Client: The target is a putative regulatory protein from the Pseudomonas syringae group: MSVYEYADYSFTEVEAVAIFHKMTGVDLDIMNYPRGKFLYRQEICSFDNSFVCSSSSLTERNYGLKNELDGFLVTCPQTGSLTWKTISSTYKANPGTLAIYDQREVLTTTFSEGIRSKTLLIDNSEILKYLTLILGHEPKARIRFHNSKVETWEIQHFINLISMFLTYVRNSKISPKSVADSLMESLVGFLLHNVSNSYTSIITETEKYQKTTPYDIKHAAEFMESNTNPDLTIGDVATFAGISVRSLQVGFKRYKNMTPIQFLRQQRLAKARDILLQTGLVQTPQHAAFQVGFLNYQLFCKYYLKSFGEHPKTTYQRANR

The starting design is a 63-residue minibinder: SREERIEELLEEMAELLDKIRELFRTSTTSDPAERKAKHKEYQELVDAFQKKQKKYQKVEKES

Structure prediction before any mutation:
């Protein structure tokens, strides 16, 4: 379970920036020290080994890394510029462009005087998670992003997503994961679909052939309705239907206006109610819940009440008087 | 109830993000009219999300 950690902080010493970022898992190597006044402001939200960030700097900053970092930095400068060096080349990103680079390949990064930018540092595990969902299997090779042109409105979308994310977590005392997870899906989806990469052709072909039909979703729904296995997973349903888990989820939303897991839960609750209504079939309402695949009785009671307007005990008592 | 209103707003926000993701999953066409329509729809969805986000924060503060 992921925890989002928010901070909005101003730094007057470059060493303090390095100390802060060490806590995010980024061990910065300061490559130059500013001679004059240093001022850097950062609004940041950290999530495991990833973060989203909006920042501005009065002074030039030049960093290397002291640790190995298995991820990608994605930056859109809004003012100023970003330069990064690899073993073979030097690259530059100006305002109105999007820079993406693999942290394993970068030797140094220079953030110009006066830069304002929106940044995503995304752990490779997040890329692998979503790429596996799209492909239906684990990727064989590490993704490589190409620094090709991204359209202006797509860059604005990236900026908007970072802003939406920061606004959402800043203003929530309890950060419900559903919207934050959806924003992360949007950010990773943007990288996979809108930034040219080594999987671009495969993603395009796979999603072309994973076009779900109403019949595919009807077939999957009928399987869930008829299957009595309490251990049935959404992966099992996707396998039966001959489509990926991602396609199943998209298709269920499109044709059933709910998720596959919500549909499966409804079927399990209905089966439990049928059991409870049959005199003497189970000794306790808890037996009915476990028989249909609920592992937590309190959660079963919560969903049962929401679905049927009464506690499962009430249904059982009425039928087993 | 407050909890039902919060859940509804969060679901609506997630649905808007799904629609936005779908716009970006499909390849950009060279047709100027389709491109203009896509950009208009995008802006409408962004505005709707921001409006829902404000409502969510207002309801959350009323504890």
């Amino acid at each position: 379970m992921s925890v989002y950690e928010y901070a909005d902080y101003s730094f007057t010493e470059v060493e303090a920036v390095a100390i802060f970022h060490k806590m995010t898992g980024v061990d910065l190597d300061i490559m130059n020290y500013p001679r004059g006044k240093f001022l850097y402001r950062q609004e940041i939200c950290s999530f495991d080994n990833s973060f989203v960030c909006s920042s501005s700097s009065l002074t030039e900053r030049n960093y290397g890394l002291k640790n190995e970092l298995d991820g990608f930095l994605v930056t859109c400068p809004q003012t100023g510029s970003l330069t990064w060096k690899t073993i073979s080349s030097t690259y530059k990103a100006n305002p109105g462009t999007l820079a993406i680079y693999d942290q394993r390949e970068v030797l140094t990064t220079t953030f110009s005087e006066g830069i304002r930018s929106k940044t995503l540092l995304i752990d490779n595990s997040e890329i692998l998670k979503y790429l596996t969902l799209i492909l239906g299997h684990e990727p064989k090779a590490r993704i490589r992003f190409h620094n090709s042109k991204v359209e202006t409105w797509e860059i604005q979308h990236f900026i908007n997503l970072i802003s939406m994310f920061l606004t959402y977590v800043r203003n929530s005392k309890i950060s419900p994961k559903s919207v934050a997870d959806s924003l992360m899906e949007s950010l990773v989806g943007f990288l996979l679909h809108n930034v040219s990469n080594s999987y671009t052709s495969i993603i395009t072909e796979t999603e072309k052939y994973q076009k779900t039909t109403p019949y595919d979703i009807k077939h999957a729904a009928e399987f869930m309705e008829s299957n009595t296995n309490p251990d049935l997973t959404i992966g099992d349903v996707a396998t039966f239907a001959g489509i990926s888990v991602r396609s199943l989820q998209v298709g269920f939303k499109r044709y059933k206006n709910m998720t596959p897991i919500q549909f499966l839960r409804q079927q399990r609750l209905a089966k439990a109610r049928d059991i409870l209504l049959q005199t003497g079939l189970v000794q306790t309402p808890q037996h009915a819940a476990f028989q249909v695949g609920f592992l937590n009785y309190q959660l079963f009671c919560k969903y049962y009440l929401k679905s049927f307007g009464e506690h499962p005990k009430t249904t059982y008592q009425r039928a087993n008087r | 109830s407050r909890e039902e209103r919060i859940e509804e707003l969060l679901e609506e926000m997630a649905e808007l993000l799904d629609k936005i993701r779908e716009l970006f999953r499909t390849s950009t066409t060279s047709d100027p009219a389709e491109r203009k329509a896509k950009h208009k729809e995008y802006q409408e969805l962004v505005d709707a999300f921001q409006k829902k986000q404000k409502k969510y924060q207002k309801v959350e503060k009323e504890s």

Consultant: Every structure and every effect on binding here is computed, a judgment from a model of the interface rather than a measurement.

Client: The first trial changes the binder's Arg25 to Leu, Val46 to Thr and Gln57 to His. What happens?

Consultant: The predicted effect is strongly negative. Originally Arg25, on the first helix, lies against the target's Arg246 despite their like charges, while Val46 and Gln57, on the second, touch the target's Met164 and Asn171. The variant cannot be placed reliably, so its contacts are unknown and no single replacement can be blamed.

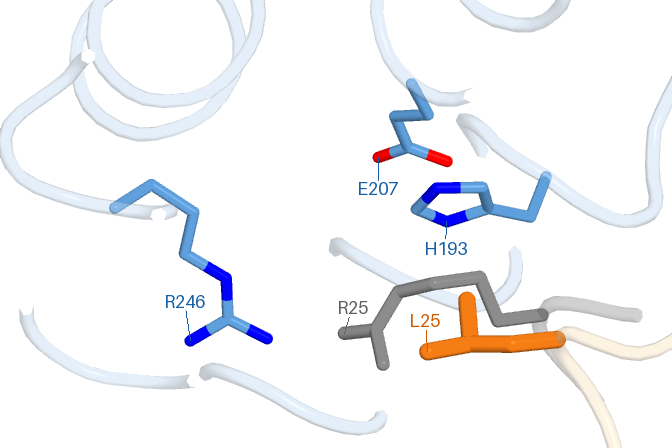
Arg25 to Leu, overlaid on the earlier pose, with the old side chain gray, the new one orange and the target's His193, Glu207 and Arg246 blue. In every panel, a dashed line is a polar contact in that particular model; the discussion ignores those that don't recur across predictions.

Client: What about Arg21 to Lys?

Consultant: It comes out far behind the starting design in the prediction. Arg21, on the first helix, hydrogen-bonds to the target's Ser182 and Ser186 and forms a salt bridge with its Glu185. Lysine keeps the bridge and a bond to Ser182, but loses the bonds to Ser186 and the Ser182 backbone, along with the packing. Its small amine cannot match arginine's broad guanidinium group, which may matter in this design.

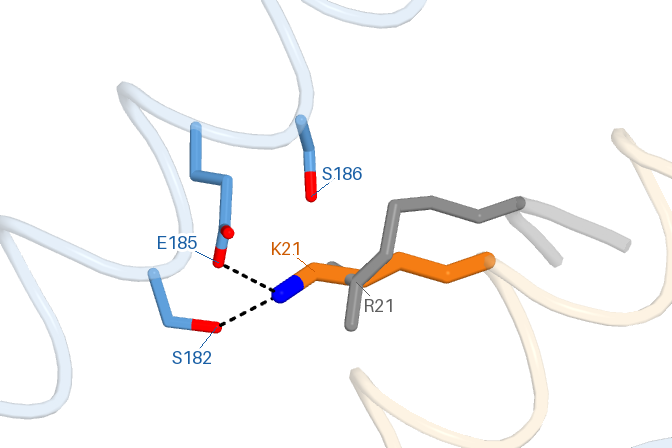
Arg21 to Lys beside the target's Ser182, Glu185 and Ser186.

Client: And Tyr42 to Asn, on the second helix?

Consultant: That is expected to hurt badly. The tyrosine rests against the target's Trp153 and His157 and hydrogen-bonds to His157 and Asn160. With asparagine, no dependable binding arrangement emerges. A small polar side chain probably cannot fill the space of an aromatic ring.

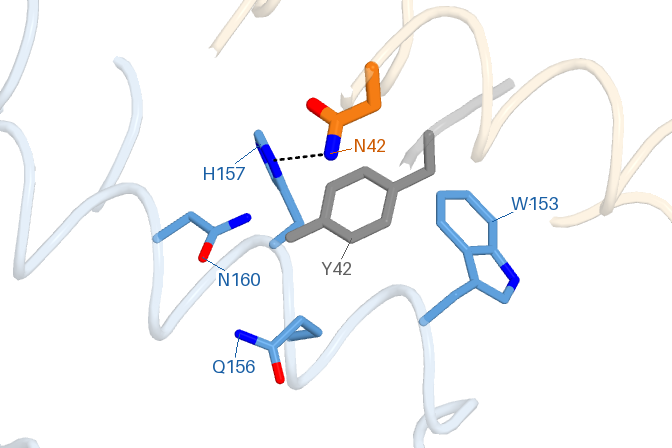
Tyr42 to Asn with the target's Trp153, Gln156, His157 and Asn160.

Client: How does Thr28 to Pro fare?

Consultant: It is roughly level in silico, so the starting design remains the running best. Threonine, on the first helix, only grazes the target's Glu151, and proline makes no lasting contact. There seems to be little to lose.

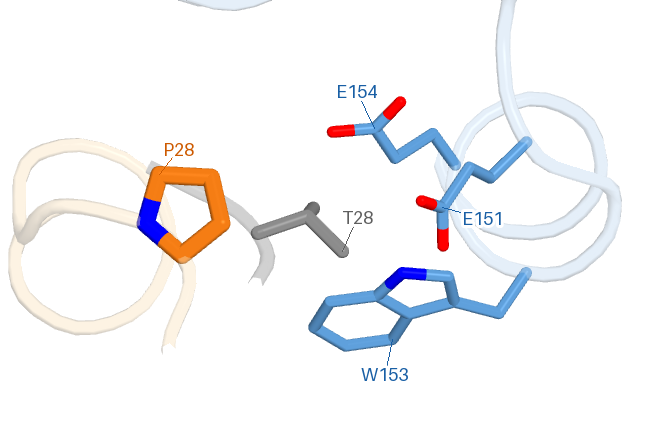
Thr28 to Pro near the target's Glu151, Trp153 and Glu154.

Client: Suppose we combine Asp18 to Tyr, His39 to Met and Tyr56 to Ile.

Consultant: The combination underperforms in silico. Position 18 stays marginal, brushing the target's Gln249 and Val250 instead of Lys253. Met39 lies against the target's Trp153 as histidine does, although the binder's Tyr42 loses its contact with that tryptophan. Ile56 gives up tyrosine's packing against the target's Tyr168. The lost aromatic contacts are a plausible cause, but the trial does not separate the replacements.

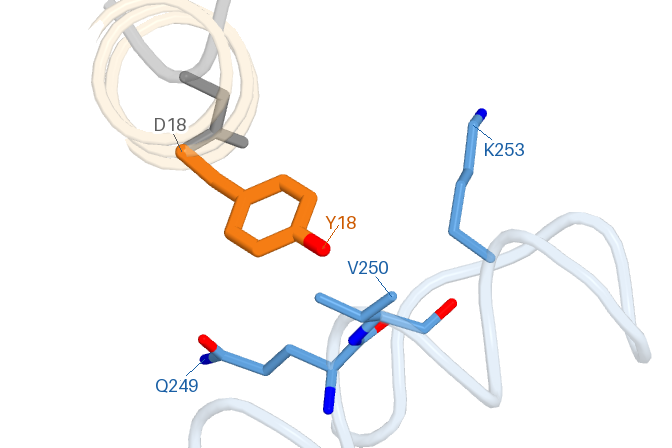
Asp18 to Tyr near the target's Gln249, Val250 and Lys253.

Client: What does Ala14 to Leu do?

Consultant: Its predicted effect is positive, and this becomes the running best. Alanine, on the first helix, scarcely reaches the target's Ser182, whereas leucine settles against its Ser178 and Val179. The longer hydrophobic side chain probably fills unused space between the binder's Leu10 and Leu17, on the same helical face.

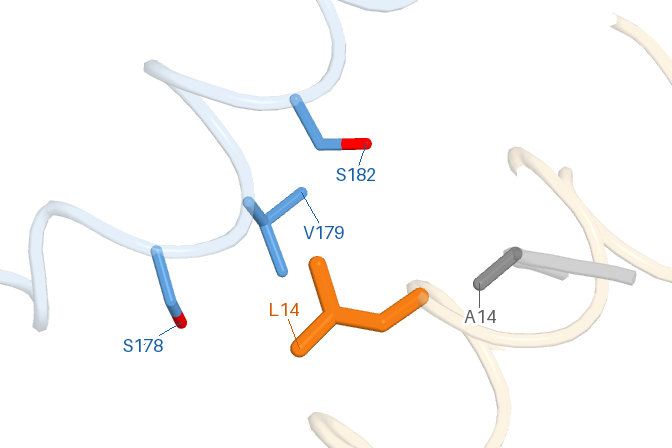
Ala14 to Leu with the target's Ser178, Val179 and Ser182.

Client: With Leu14 carried forward, what comes of Thr26 to Gln, Tyr42 to Phe and Gln53 to Asn?

Consultant: Together they come out ahead in the prediction, and all three join the running best. Position 26 has no persistent target contact either way. Phe42, lacking the hydroxyl, gives up tyrosine's hydrogen bonds and also leaves the target's Trp153, but lies against its His157 and Asn160. Gln53 bonds to the backbone of the target's Met164 and touches Thr167, while Asn53 meets the target's Tyr168 instead.

Other contacts shift too. The binder's Phe24 trades the target's Trp153 for Leu161 and Phe190, and the binder's Arg25 gains the target's His193. The binder's Leu10 and Met13 lose the target's Tyr168 and Val179, respectively. Better burial of Phe24 may contribute, though no replacement can take the credit alone. At position 42, the ring appears to matter more than the hydroxyl.

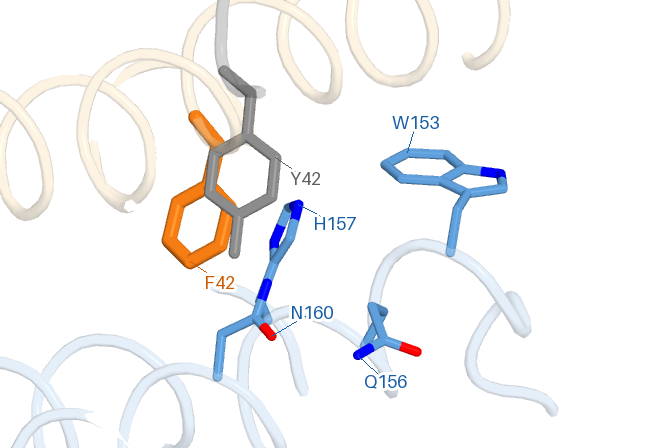
Tyr42 to Phe with the target's Trp153, Gln156, His157 and Asn160.

Client: What if Arg21 to Lys is made in this design?

Consultant: This time the prediction is essentially unchanged, and arginine stays. Lysine again loses the bonds to the target's Ser186 and Ser182 backbone, but now keeps the packing against Glu185 and Ser186 as well as the salt bridge. The missing bonds alone therefore seem not to explain the earlier large loss. The cost of a replacement can depend on the surrounding interface.

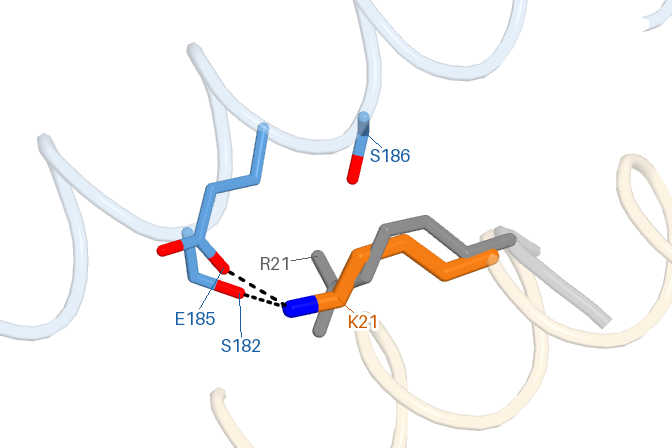
Arg21 to Lys with the target's Ser182, Glu185 and Ser186.

Client: And Arg21 to Lys together with Gln50 to Met and Lys51 to Glu?

Consultant: They roughly tie with the running best in silico. Lys21 behaves as in the previous trial. On the second helix, Met50 extends glutamine's contact with the target's Met164 to Ser163 and Thr167, while position 51 stays off the target with either charge. The binder's Tyr56 gains a hydrogen bond to the backbone of the target's Ile174. The additions bring no clear net benefit, and nothing is kept.

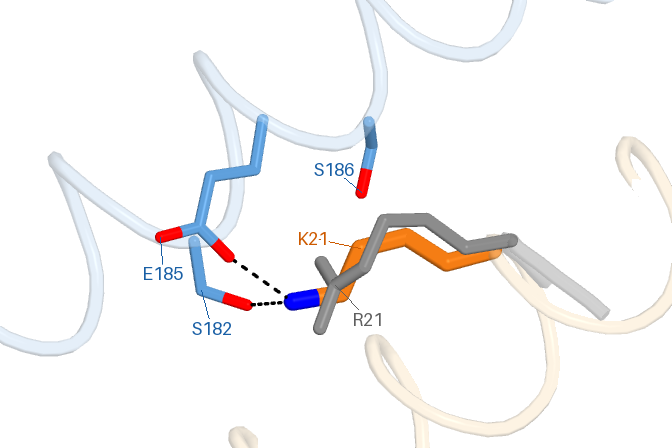
Arg21 to Lys, one of this trial's replacements, beside the target's Ser182, Glu185 and Ser186.

Client: How about Gln57 to Asn?

Consultant: It is expected neither to help nor to hurt, so glutamine remains. The shorter amide still touches the target's Asn171 but loses the hydrogen bond to its Tyr168 backbone. Elsewhere, the binder's Glu8 and Asp18 gain salt bridges to the target's Lys306 and Lys253, which might offset that loss.

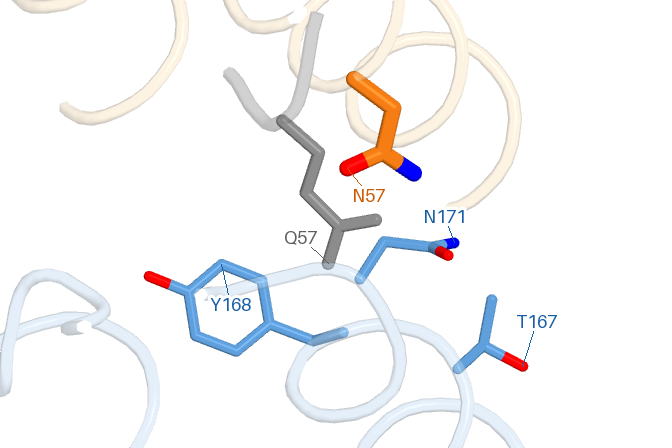
Gln57 to Asn near the target's Thr167, Tyr168 and Asn171.

Client: What is the result of Arg21 to Lys, Thr28 to Pro and Glu60 to Ala?

Consultant: The predicted effect is about neutral, and the running best stands. Lys21 keeps the bridge to the target's Glu185. Thr28 by now bonds to the target's His193 and touches Thr204, and proline does neither. Ala60 exchanges a hydrogen bond with the target's Ser172 for packing against Ile174. The binder's Phe24 and Tyr56 gain contacts with the target's Asn194 and Ile174 backbone, respectively. The lost polar bonds seem either dispensable or compensated.

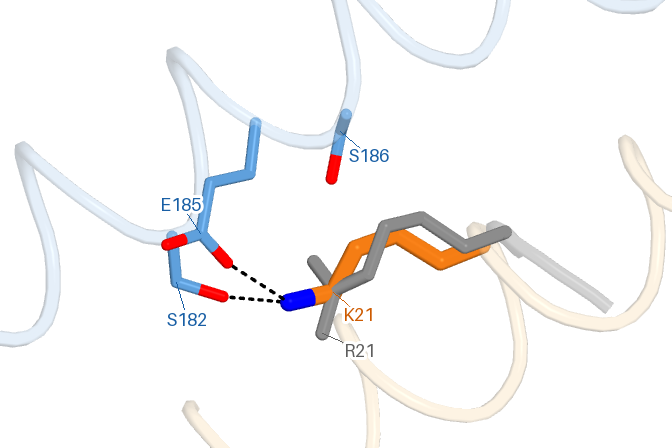
Arg21 to Lys in this combination, with the target's Ser182, Glu185 and Ser186.

Client: Consider Arg25 to Gln, His39 to Thr and Tyr56 to Trp.

Consultant: That set underperforms by a wide margin in silico. Gln25 removes the like charge beside the target's Arg246 but loses contact with its Glu207. His39 lies against the target's Trp153 and Gln156 and hydrogen-bonds to His157, whereas threonine merely touches His157. Trp56 retains the target's Tyr168 and Pro176 and adds Ser172.

The binder's Arg35 also loses its salt bridge to the target's Glu154, and the binder's Thr28 switches from the target's His193 and Thr204 to that glutamate. New contacts from the binder's Glu22 and Lys38 do not rescue the design. Disruption around position 39 is one possible cause, but it is not isolated.

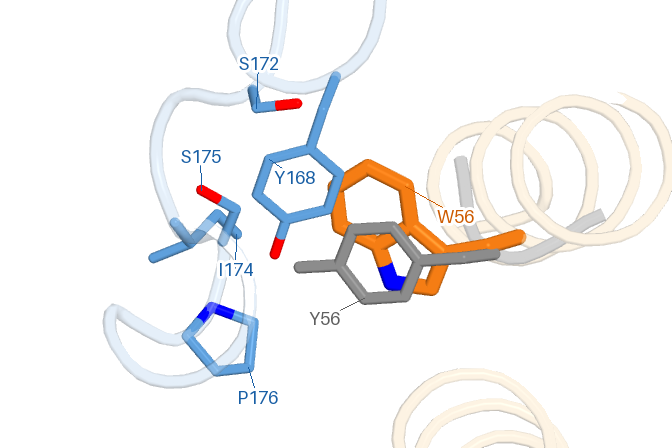
Tyr56 to Trp among the target's Tyr168, Ser172, Ile174 and Pro176.

Client: What does Gln50 to Met do alone?

Consultant: It comes out about even in the prediction and is not carried forward. Methionine again reaches beyond the target's Met164 to Ser163 and Thr167, while the binder's Glu60 loses its bond to the target's Ser172. Broader contact here apparently offers little.

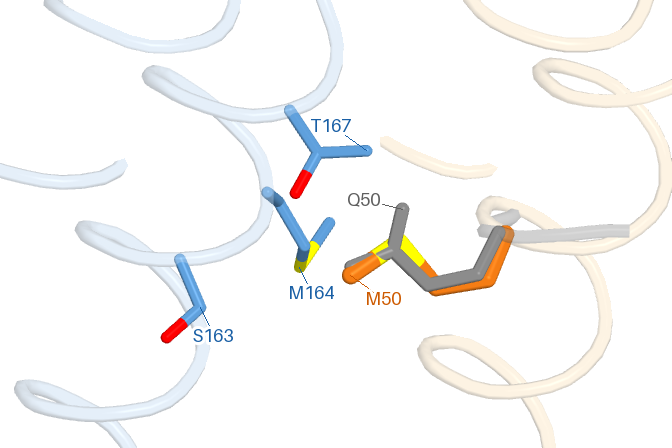
Gln50 to Met with the target's Ser163, Met164 and Thr167.

Client: And Leu17 to Gln, Phe42 to Ser and Tyr56 to Leu?

Consultant: These are expected to hurt greatly. In the running best, Leu17 sits against the target's Ser182 and Leu183, Phe42 against its His157 and Asn160, and Tyr56 against its Tyr168 and Pro176. The variant has no trustworthy placement. Losing hydrophobic and aromatic packing on both helices is a likely explanation, though each replacement's share is unknown.

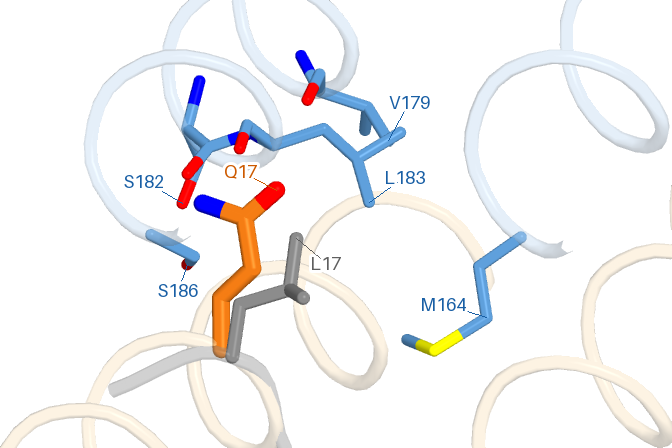
Leu17 to Gln, overlaid on the earlier pose, with the target's Met164, Val179, Ser182, Leu183 and Ser186.

Client: Which design is best overall?

Consultant: The one carrying Ala14 to Leu, Thr26 to Gln, Tyr42 to Phe and Gln53 to Asn. It far outperforms the start in silico, and its interface is modelled with confidence.

Its sequence is: SREERIEELLEEMLELLDKIRELFRQSTTSDPAERKAKHKEFQELVDAFQKKNKKYQKVEKES

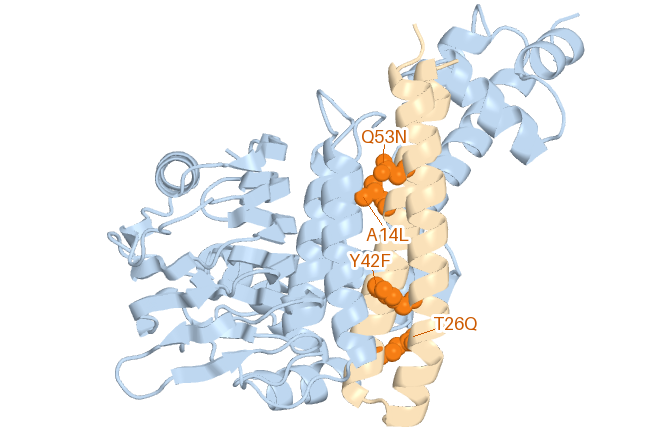
The final complex, with the target pale blue, the binder pale orange and the changed side chains as orange spheres.

Client: What does this target want from a binder?

Consultant: The predictions favor hydrophobic packing from both helices. On the first, that means leucines at 14 and 17 against the target's stretch from Ser178 to Leu183, and Phe24 against its Leu161 and Phe190. On the second, they favor an aromatic ring at 42 beside the target's His157, with Val46 and Phe49 covering its Met164. His39 and Tyr56 look worth keeping, although that evidence comes only from combined replacements.

Position 21 is best left as arginine, facing the target's Glu185, since lysine is tolerated only in the improved design. Positions 28, 50, 51 and 60 accept the alternatives tried, without predicted gain. Avoid small polar side chains at 42, and do not assume that adding contacts or removing the like charge at 25 will improve predicted binding.